# Reading an Antibody Interface One Mutation at a Time

## The starting design and how it sits

The target is the plasmid pRiA4b ORF-3-like protein from *Acholeplasma hippikon*. The binder is an antibody Fv, one heavy and one light variable domain, and residues are numbered sequentially along each chain shown. Every structure here is a computed model, and every verdict on binding is a prediction of interface quality with no experiment behind it.

Target sequence: MNFRLKIEMNNVEEIYPKGLYFVAILPVNITFLQLHKVIMACTNYQDYHQWDFNFNNEFEVKEINKFDLEMRENPFRPGTKFPDLLEAKDTVIKDFFTIMDRFIWISNISGTIQLY

Starting design, heavy and light chains: VH: EVQLQESGPSLVKPSQTLSLTCSVTGDPVTSRSWSWIRKFPGNKLEYMGYIDSSGDTDYHPSLKSRISITRDTSKNQHYLQLSSVTTEDTATYYCANFYRNYWGEGTLVTVSA VL: DIVLTQSPATLSVTPGDSVSLSCRASQSIIIRLHWYQQKSHESPRLLIKYLRTLESGIPSRFSGSGSGTDFTLSINSVETEDFGMYFCQQRRGNLITFGGGTKLEIK

Predicted structure:
């Protein structure tokens, strides 16, 4: 079973005046790490920037590092609310597209990904 | 390696205050949020409350009138106090951090005349 | 508050059987469900976090599924060390609740 995804890049008009998007047909059970690799391949961006997927500020899916965990346990501003933090290599995309129809991929630029 | 160890009396009389200590080794007590959980006879688990890294607390509503969680940074410990106990407070008490998956060994407290 | 209801209360099986344990939430928790095992005289042991992510060191015979309000812990080919109590847990900020538990016992 596959998703048909529209991957639409934001703020690219300097290079792509008419905008830039891709349509990808992907297995529903791939991880967000695998989805990130697909986006990198489609955009020719080099995979050295930090990145995450954000779902309505309720969930953040990324390659979790030590700083992410420390910040949640000891925030600079007490009482800060953080989205739930999930590991990209362990989180499958179907779990979110059944409850959320779009999300934001963030790297050195941002984009919107939605069922198409 | 972080370790948690609960300590305190194993027997408390009704109407008294239950006081437990969680000793933390391997991390400063101020670097984590720490929770208290208890397991009743019959294997039911109850979340009781926590203290966060800034010292702010949050308590289960059913316990809010009788519970206090505090800490001592110089001893690297945090504490549970539960006032006006009854036999229904008999349980094994655990301290834990859910985000790092740290658990103490638990300590059984019996409330009995 | 969110209530987690586990069923069955007791599940009797023979080693080698495959089993499923149910946890139902009173309202949607999306994927914010975690599974613990607790054997006699031990602290709870985290098995699965966020619906399906295995904790480090947990055997792959454990798996999680479901979403929203209906969740399942599956054990493929139960081993003798798997007998004990199983609890689901939800965490939404400071709102933490446990299910009533399922006892997995030898038939």
């Amino acid at each position: 079973m596959n998703f048909r995804l529209k991957i639409e890049m934001n703020n690219v008009e300097e290079i792509y005046p008419k905008g830039l998007y891709f349509v990808a047909i992907l297995p529903v059970n791939i991880t967000f790490l695998q989805l990130h690799k697909v986006i990198m391949a489609c955009t020719n961006y080099q995979d050295y920037h930090q990145w995450d997927f954000n779902f309505n500020n309720e969930f953040e899916v990324k390659e979790i590092n030590k700083f992410d965990l420390e910040m949640r346990e000891n925030p600079f501003r007490p009482g800060t609310k953080f989205p739930d933090l999930l590991e990209a290599k362990d989180t499958v995309i179907k779990d979110f597209f059944t409850i959320m129809d779009r999300f934001i991929w963030i790297s050195n630029i941002s984009g919107t990904i939605q069922l198409y | 390696e972080v370790q948690l160890q609960e300590s305190g009396p194993s027997l408390v009389k009704p109407s008294q205050t239950l006081s437990l200590t969680c000793s933390v080794t391997g991390d400063p007590v101020t670097s984590r949020s720490w929770s208290w959980i208890r397991k009743f006879p019959g294997n039911k688990l109850e979340y009781m409350g926590y203290i966060d890294s800034s010292g702010d607390t949050d308590y289960h509503p059913s316990l809010k009138s009788r519970i206090s969680i505090t800490r001592d940074t110089s001893k690297n410990q945090h504490y549970l106090q539960l006032s006006s106990v009854t036999t229904e407070d008999t349980a094994t008490y655990y301290c834990a951090n859910f985000y790092r998956n740290y658990w103490g060994e638990g300590t059984l407290v019996t409330v009995s005349a | 508050d969110i209530v987690l209801t586990q069923s069955p209360a007791t599940l009797s099986v023979t080693p080698g059987d495959s089993v499923s344990l149910s946890c139902r939430a009173s309202q949607s928790i999306i994927i914010r469900l975690h599974w613990y095992q607790q054997k006699s005289h031990e602290s709870p042991r985290l098995l699965i976090k966020y619906l399906r992510t295995l904790e480090s060191g947990i055997p792959s015979r454990f798996s999680g599924s479901g979403s929203g309000t209906d969740f399942t812990l599956s054990i493929n080919s139960v081993e003798t060390e798997d007998f004990g109590m199983y609890f689901c847990q939800q965490r939404r900020g400071n709102l933490i609740t446990f299910g009533g538990g399922t006892k997995l016992e030898i038939k």

The modelled site on the target mixes acidic residues with greasy ones. The heavy chain works mostly around target Glu73. Its Arg32 and Arg100 both form salt bridges there, Arg100 also pairs with target Glu70 and rests against Leu69, and Ser53 and Asn97 add hydrogen bonds to Glu73.

The light chain covers the other side. Its Ile30 and Ile31 lie against target Phe59, with Ile99 and Phe96 close by. Light Arg32 forms a salt bridge with target Asp84 and a hydrogen bond to the backbone of Glu58. Light Tyr50 packs against Asp84 and Leu86, Thr53 touches Asp90, and Arg52 pairs with Asp95 while sitting near the like-charged Lys94.

Each step below makes one or two mutations in the best design so far. Try to guess the result before reading the answer.

## Light Thr53Val

What happens when light Thr53, in the second CDR loop, trades its hydroxyl for a methyl group of similar size?

Predicted binding is unchanged by Thr53Val, and the starting design stays the best design so far. Threonine packs against target Asp90, and valine does the same. The likely reason is that the two side chains are nearly the same size, and the model shows no hydrogen bond from the threonine that could be lost.

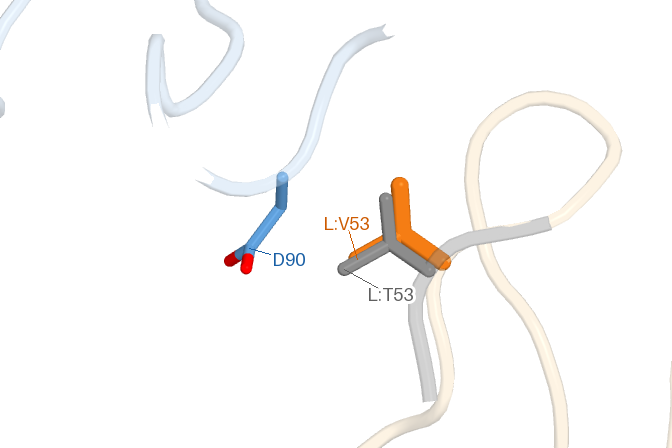
Light Thr53Val beside target Asp90, with the old side chain in gray, the new one in orange and the target's residues in blue. These views use one predicted model apiece and draw its polar contacts as dashes; only those that persist from model to model count as bonds in the text.

## Heavy Arg100Ser

Heavy Arg100 sits in the third CDR loop. Can a small, uncharged serine take its place?

Arg100Ser is predicted to bind far worse, so it is not carried forward. The arginine packs against target Leu69 and Glu73 and forms salt bridges with Glu70 and Glu73. With serine, the model no longer places the binder with confidence, so no new contacts can be read. Serine has no charge to offer two acidic partners, which probably accounts for much of the loss.

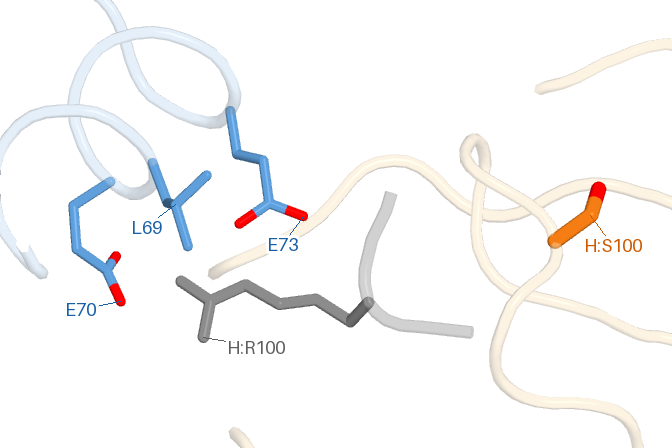
Heavy Arg100Ser, laid onto the earlier design's pose, near target Leu69, Glu70 and Glu73.

## Light Ile30Lys and Arg32Lys

Two mutations arrive together in the first light-chain CDR loop: Ile30Lys and Arg32Lys. One puts a charge where there was none, and the other keeps a positive charge on a different side chain. How does the pair fare?

The pair comes out far behind in the prediction, and the starting design remains the best. Ile30 packs against target Phe59 and Ile99, while Arg32 holds Asp84 by a salt bridge, bonds to the backbone of Glu58 and leans on Phe59. The double mutant has no reliable modelled placement. A charged lysine is a poor match for the greasy surface under Ile30, but this step cannot say how much each mutation costs.

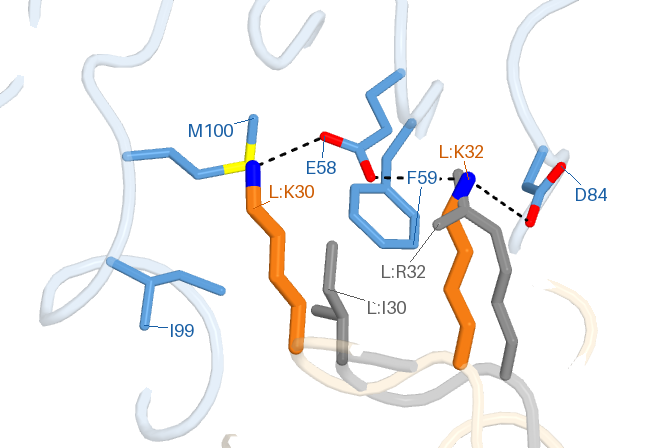
Light Ile30Lys and Arg32Lys near target Glu58, Phe59, Asp84, Ile99 and Met100.

## Light Ile30Tyr

Now light Ile30 changes alone, to a bulky aromatic residue. Does tyrosine suit this spot?

For Ile30Tyr, predicted binding is unchanged, and the starting design stays in place. Tyrosine keeps the packing on target Phe59 and Ile99 and adds Met100. Elsewhere, heavy Ser53 gains a hydrogen bond to target Asn74, while heavy Arg100 loses its packing on Glu73. Tyrosine's large aromatic ring plausibly satisfies the same greasy surface, without a net gain.

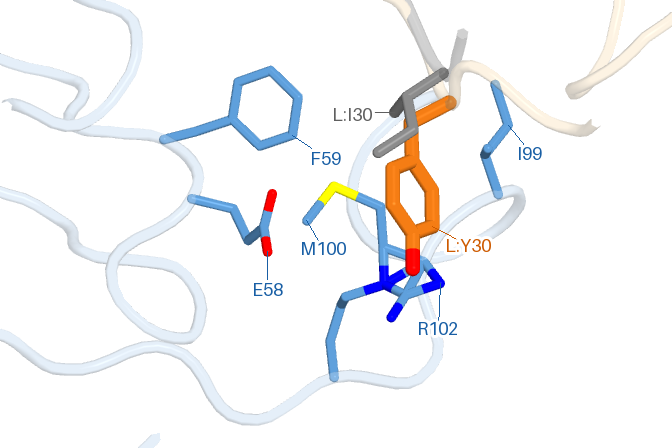
Light Ile30Tyr near target Glu58, Phe59, Ile99, Met100 and Arg102.

## Heavy Ser53His and light Arg32His

This step places a histidine in each chain: Ser53His in the second heavy-chain CDR loop and Arg32His in the first light-chain loop. Do these rings serve as well as the originals?

Together they are predicted to bind far worse, and neither is kept. Heavy Ser53 bonds to the backbone of target Glu73 and packs on Asn74, and light Arg32 has its partners at Glu58, Phe59 and Asp84. The model cannot settle on a placement for the double mutant. Histidine is mostly uncharged at neutral pH, so a weakened pairing with Asp84 is one plausible cause, though the two mutations are not separated.

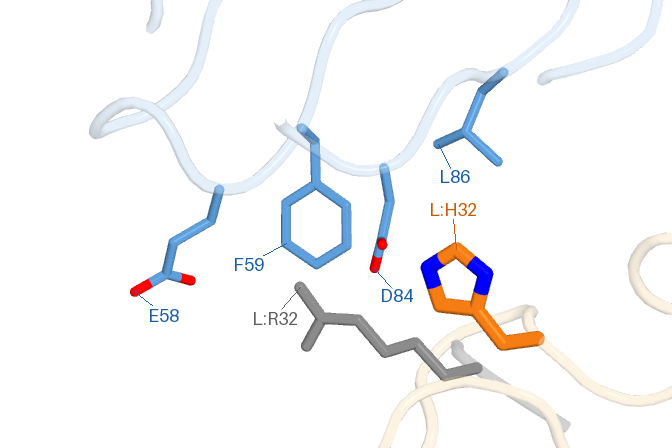
Light Arg32His near target Glu58, Phe59, Asp84 and Leu86.

## Light Arg92Lys and Gly93Asn

Light Arg92 and Gly93 lie in the third CDR loop, and the mutations are Arg92Lys and Gly93Asn. What might they do together?

The pair comes out ahead in the prediction, and both mutations are carried forward into a new best design so far. Neither position has a steady contact with the target, before or after. The one gain listed is elsewhere, where light Ile30 now also packs on target Met100. The contacts therefore do not really explain the improvement, and the credit belongs to the pair.

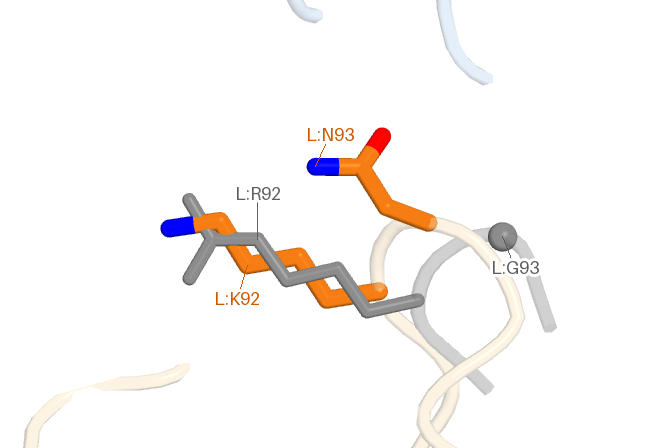
Light Arg92Lys and Gly93Asn, with no target residue close enough to be drawn.

## Light Arg32Met

Methionine is long and flexible but uncharged. Can it replace light Arg32 on its own?

Arg32Met leaves predicted binding greatly reduced, and the best design so far does not change. In that design Arg32 forms salt bridges with target Glu58 and Asp84 and packs on Phe59. With methionine, no trustworthy placement emerges. Since this mutation acts alone, the loss can be pinned to position 32, and the missing positive charge between two acids is the likely reason.

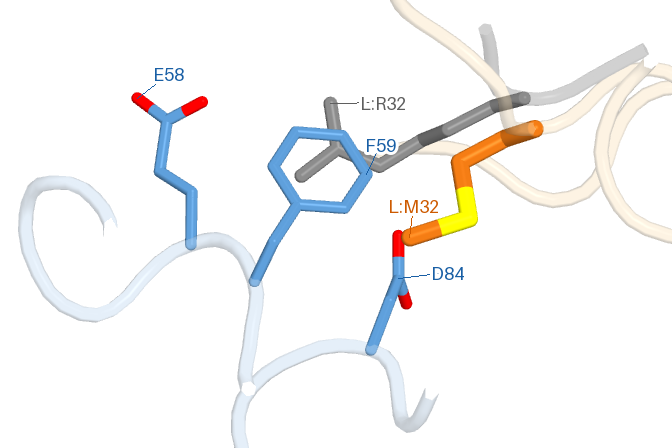
Light Arg32Met, laid onto the earlier design's pose, near target Glu58, Phe59 and Asp84.

## Light Ile31Lys

Next door, light Ile31 becomes lysine. Is a positive charge welcome here too?

Ile31Lys is predicted to bind far worse, and it is dropped. Isoleucine packs against two aromatic target residues, Phe59 and Phe96. The lysine version gives no dependable pose, so its new surroundings are unknown. The probable trouble is polarity, because a charged group is a poor substitute for a greasy one against two phenylalanines.

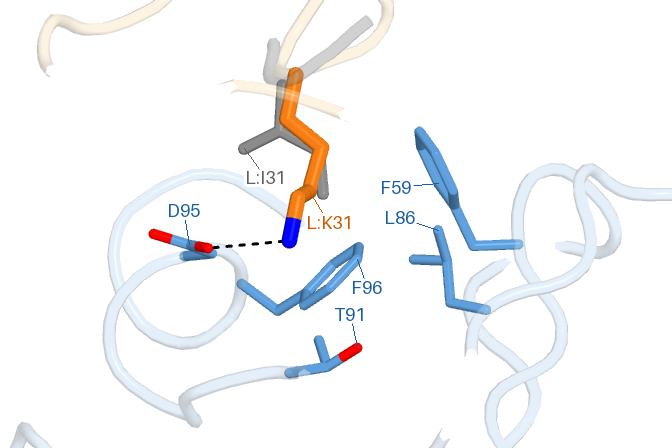
Light Ile31Lys near target Phe59, Leu86, Thr91, Asp95 and Phe96.

## Light Tyr50Asn

Light Tyr50 belongs to the second CDR loop. What if its aromatic ring gives way to a compact, polar asparagine?

In the prediction, Tyr50Asn comes out far behind, so tyrosine stays. Tyr50 packs on target Asp84 and Leu86, and with asparagine the modelled complex loses its confident arrangement. Asparagine is smaller and has no ring, so it probably cannot cover the same surface.

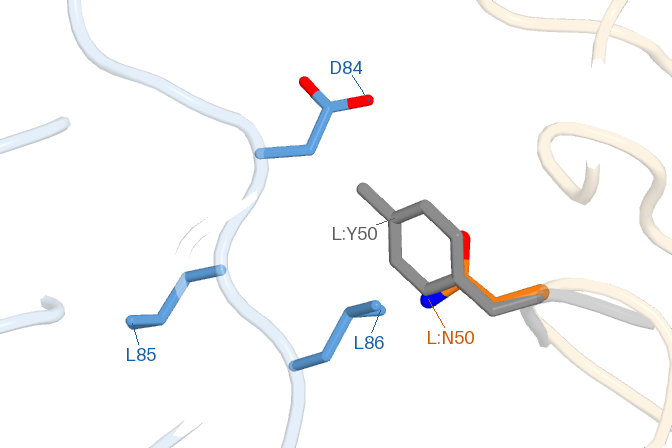
Light Tyr50Asn near target Asp84, Leu85 and Leu86.

## Heavy Arg100His and light Arg52Thr

One arginine on each chain is replaced: Arg100His on the heavy chain and Arg52Thr on the light. Can the interface spare them both?

Predicted binding is much reduced, and both arginines are retained. Heavy Arg100 pairs with target Glu70 and Glu73, while light Arg52 pairs with Asp95 and packs on Val92, despite lying close to Lys94. The double mutant has no pose worth reading. Losing positive charge opposite acidic residues is a reasonable explanation, but which mutation does the damage is open at this point.

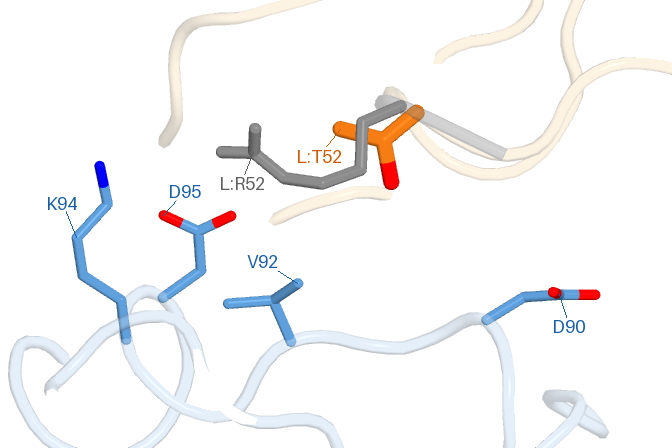
Light Arg52Thr near target Asp90, Val92, Lys94 and Asp95.

## Heavy Arg100His

Here the heavy-chain half of that pair is tried alone. Is Arg100His tolerated when light Arg52 is left intact?

It is not: Arg100His by itself is predicted to bind far worse, and the best design so far stands. The arginine's salt bridges with target Glu70 and Glu73 and its packing on Leu69 have no confidently modelled replacement. Histidine's weak positive character likely falls short. This mutation is enough to sink the previous pair, which leaves the effect of light Arg52Thr unknown.

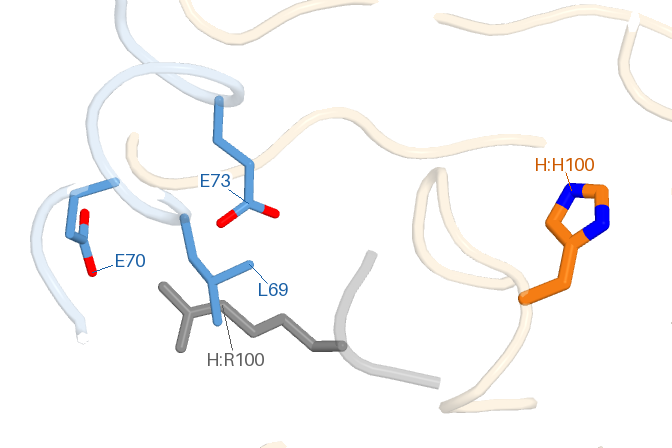
Heavy Arg100His, laid onto the earlier design's pose, near target Leu69, Glu70 and Glu73.

## Heavy Ser31Lys and Arg100Lys

Lysine carries a full positive charge. What if it replaces heavy Arg100 while a second lysine replaces Ser31, in the first CDR loop?

With both mutations, the design comes out behind in the prediction, by a plain margin, and neither is kept. Lys100 makes only marginal contact with target Glu73 and has no salt bridge, while Lys31 grazes Glu73 and Asn74. Heavy Arg32 also loses its salt bridge with Glu70, and light Ile30 and Ser67 lose packing on Met100 and Ile99. A positive charge alone does not seem to restore what Arg100 provides, though Ser31Lys may contribute.

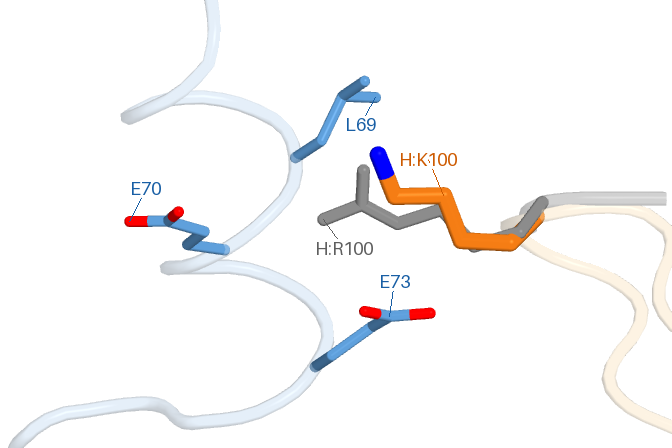
Heavy Arg100Lys near target Leu69, Glu70 and Glu73.

## Heavy Ser33Gln

Heavy Ser33 also sits in the first CDR loop. Does a longer polar side chain, glutamine, change anything?

Ser33Gln is predicted to bind better and becomes part of the best design so far. The serine has only slight contact with target Glu73, whereas residue 33 now makes a hydrogen bond to Glu73 through its own backbone. Heavy Tyr99 gains packing on Arg72, while light Ile30, Leu51 and Ser67 each lose a contact. Because the new bond does not come from the glutamine side chain, the contacts explain the gain only in part.

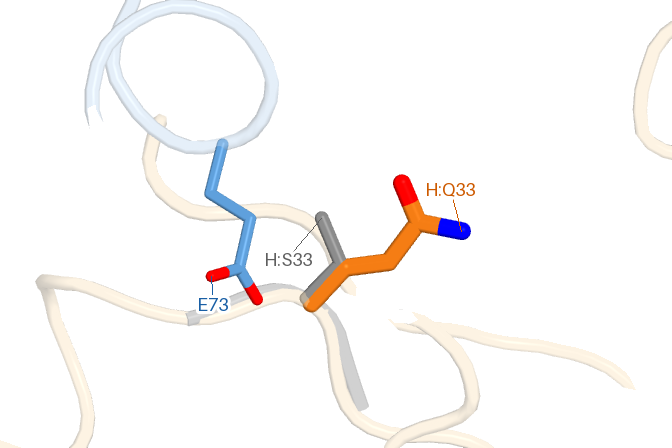
Heavy Ser33Gln near target Glu73.

## Heavy Ser53Pro and light Arg32Asn

Two familiar positions change at once, with heavy Ser53Pro and light Arg32Asn. Can they take a rigid proline and a neutral asparagine?

Predicted binding is far worse, and the pair is set aside. Ser53 bonds to target Asn74 and to the backbone of Glu73, and light Arg32 bridges to Glu58 and Asp84. The model offers no firm placement for the mutant. Asparagine has no charge to pair with those acids, which fits the loss, but proline's share cannot be separated.

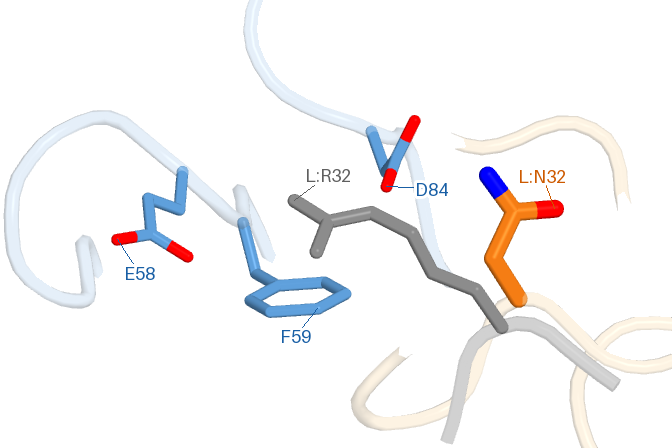
Light Arg32Asn, laid onto the earlier design's pose, near target Glu58, Phe59 and Asp84.

## Light Arg32Ser and Leu51Phe

Could a larger ring at light position 51, in the second CDR loop, make up for a small serine at position 32?

Arg32Ser with Leu51Phe comes out far behind in the prediction, and the best design so far is kept. This time the contacts can be read. Ser32 keeps a hydrogen bond to target Asp84 but loses both salt bridges and the packing on Phe59, while Phe51 gains packing on Asp95. Light Tyr50 and heavy Ser53 pick up contacts, yet heavy Arg32 and Arg100 lose their salt bridges with Glu70. The lost charge pairing probably outweighs the gains, though the two mutations remain entangled.

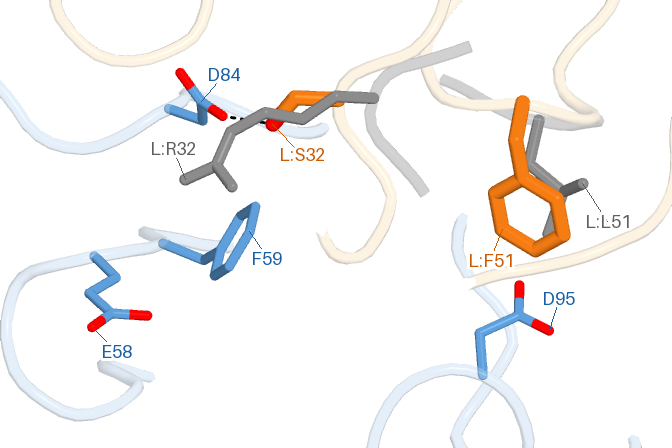
Light Arg32Ser and Leu51Phe near target Glu58, Phe59, Asp84 and Asp95.

## Heavy Arg100Lys

Heavy Arg100Lys returns, now without a partner. Does it fare any differently alone?

It is still predicted to bind worse, again by a plain margin, and arginine stays. Lys100 grazes target Glu73 and forms no salt bridge with Glu70 or Glu73. Heavy Arg32 loses its bridge to Glu70 as well, while heavy Ser54 gains packing on Pro78. Lysine has the right charge, so something more particular to arginine, perhaps its larger, flat charged group, seems to matter.

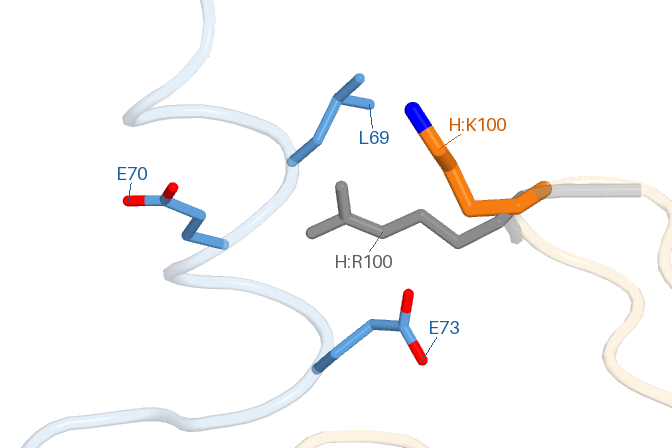
Heavy Arg100Lys near target Leu69, Glu70 and Glu73.

## Heavy Asp52Asn

Heavy Asp52, in the second CDR loop, carries a negative charge. What follows if asparagine removes it with little change in size?

Asp52Asn is improved in predicted binding and is carried forward. Aspartate has no steady contact, while asparagine lightly touches target Glu73 and Pro75. Nearby, heavy Gln33 packs on Glu73, and Ser53 packs on Asn74 and swaps its side-chain bond to Glu73 for a backbone-to-backbone one. Heavy Arg32 loses its salt bridges with Glu70 and Glu73, so the picture is mixed. Less repulsion between aspartate and the target's acidic patch is a likely benefit.

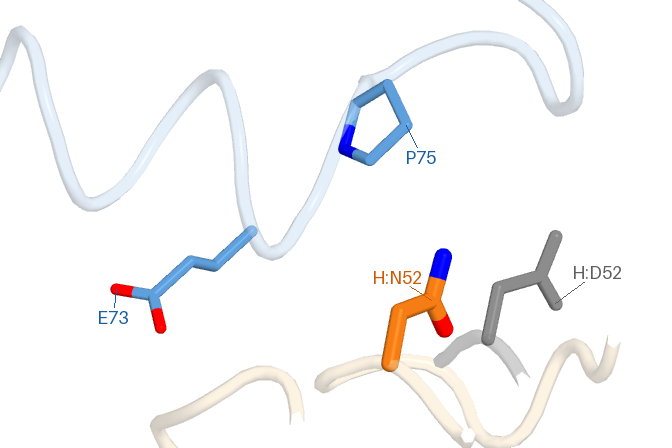
Heavy Asp52Asn near target Glu73 and Pro75.

## The final design

The overall best is the design carrying heavy Ser33Gln and Asp52Asn with light Arg92Lys and Gly93Asn. It is predicted to bind far better than the starting design, with a confidently modelled interface. In this last model, light Lys92 forms a salt bridge with target Glu58, and Asn93 packs on Lys81 and bonds to the backbone of Phe82, contacts that were absent when the pair first appeared.

Final design, heavy and light chains: VH: EVQLQESGPSLVKPSQTLSLTCSVTGDPVTSRQWSWIRKFPGNKLEYMGYINSSGDTDYHPSLKSRISITRDTSKNQHYLQLSSVTTEDTATYYCANFYRNYWGEGTLVTVSA VL: DIVLTQSPATLSVTPGDSVSLSCRASQSIIIRLHWYQQKSHESPRLLIKYLRTLESGIPSRFSGSGSGTDFTLSINSVETEDFGMYFCQQRKNNLITFGGGTKLEIK

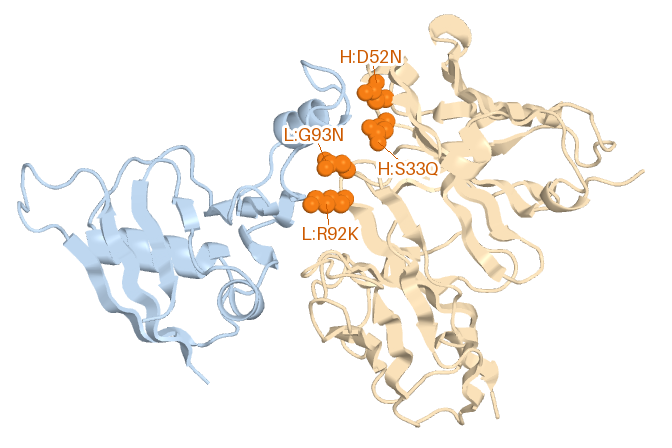
The whole final complex, with the target in pale blue, the binder in pale orange and the side chains that differ from the start as orange spheres.

## What this target wants from a binder

The predictions favor arginine at two anchor positions that face acidic residues. Heavy Arg100 serves target Glu70 and Glu73: serine and histidine each cost a great deal alone, and lysine costs less but still loses. Light Arg32 serves Glu58 and Asp84. Methionine alone is far worse there, and lysine, histidine, asparagine and serine all fail too, though each came with another mutation.

Between these charged anchors the target wants greasy or aromatic cover. Light Ile31 faces Phe59 and Phe96 and does not take lysine. Light Ile30 accepts tyrosine without loss, while lysine there was tried only alongside a change at Arg32. Light Tyr50 appears to need its size or its ring, judging from asparagine alone. Light Thr53 is more forgiving, since valine does equally well.

Around Glu73, the predictions favor glutamine at heavy 33 and a neutral asparagine rather than aspartate at heavy 52. Lysine and asparagine at light 92 and 93 help as a pair. Heavy Ser53 and light Arg52 make sensible contacts, but their replacements were never tested alone, so their importance remains open.

What to avoid, then, is removing arginine from the acidic anchors, placing lysine against the phenylalanines, and putting negative charge near Glu73.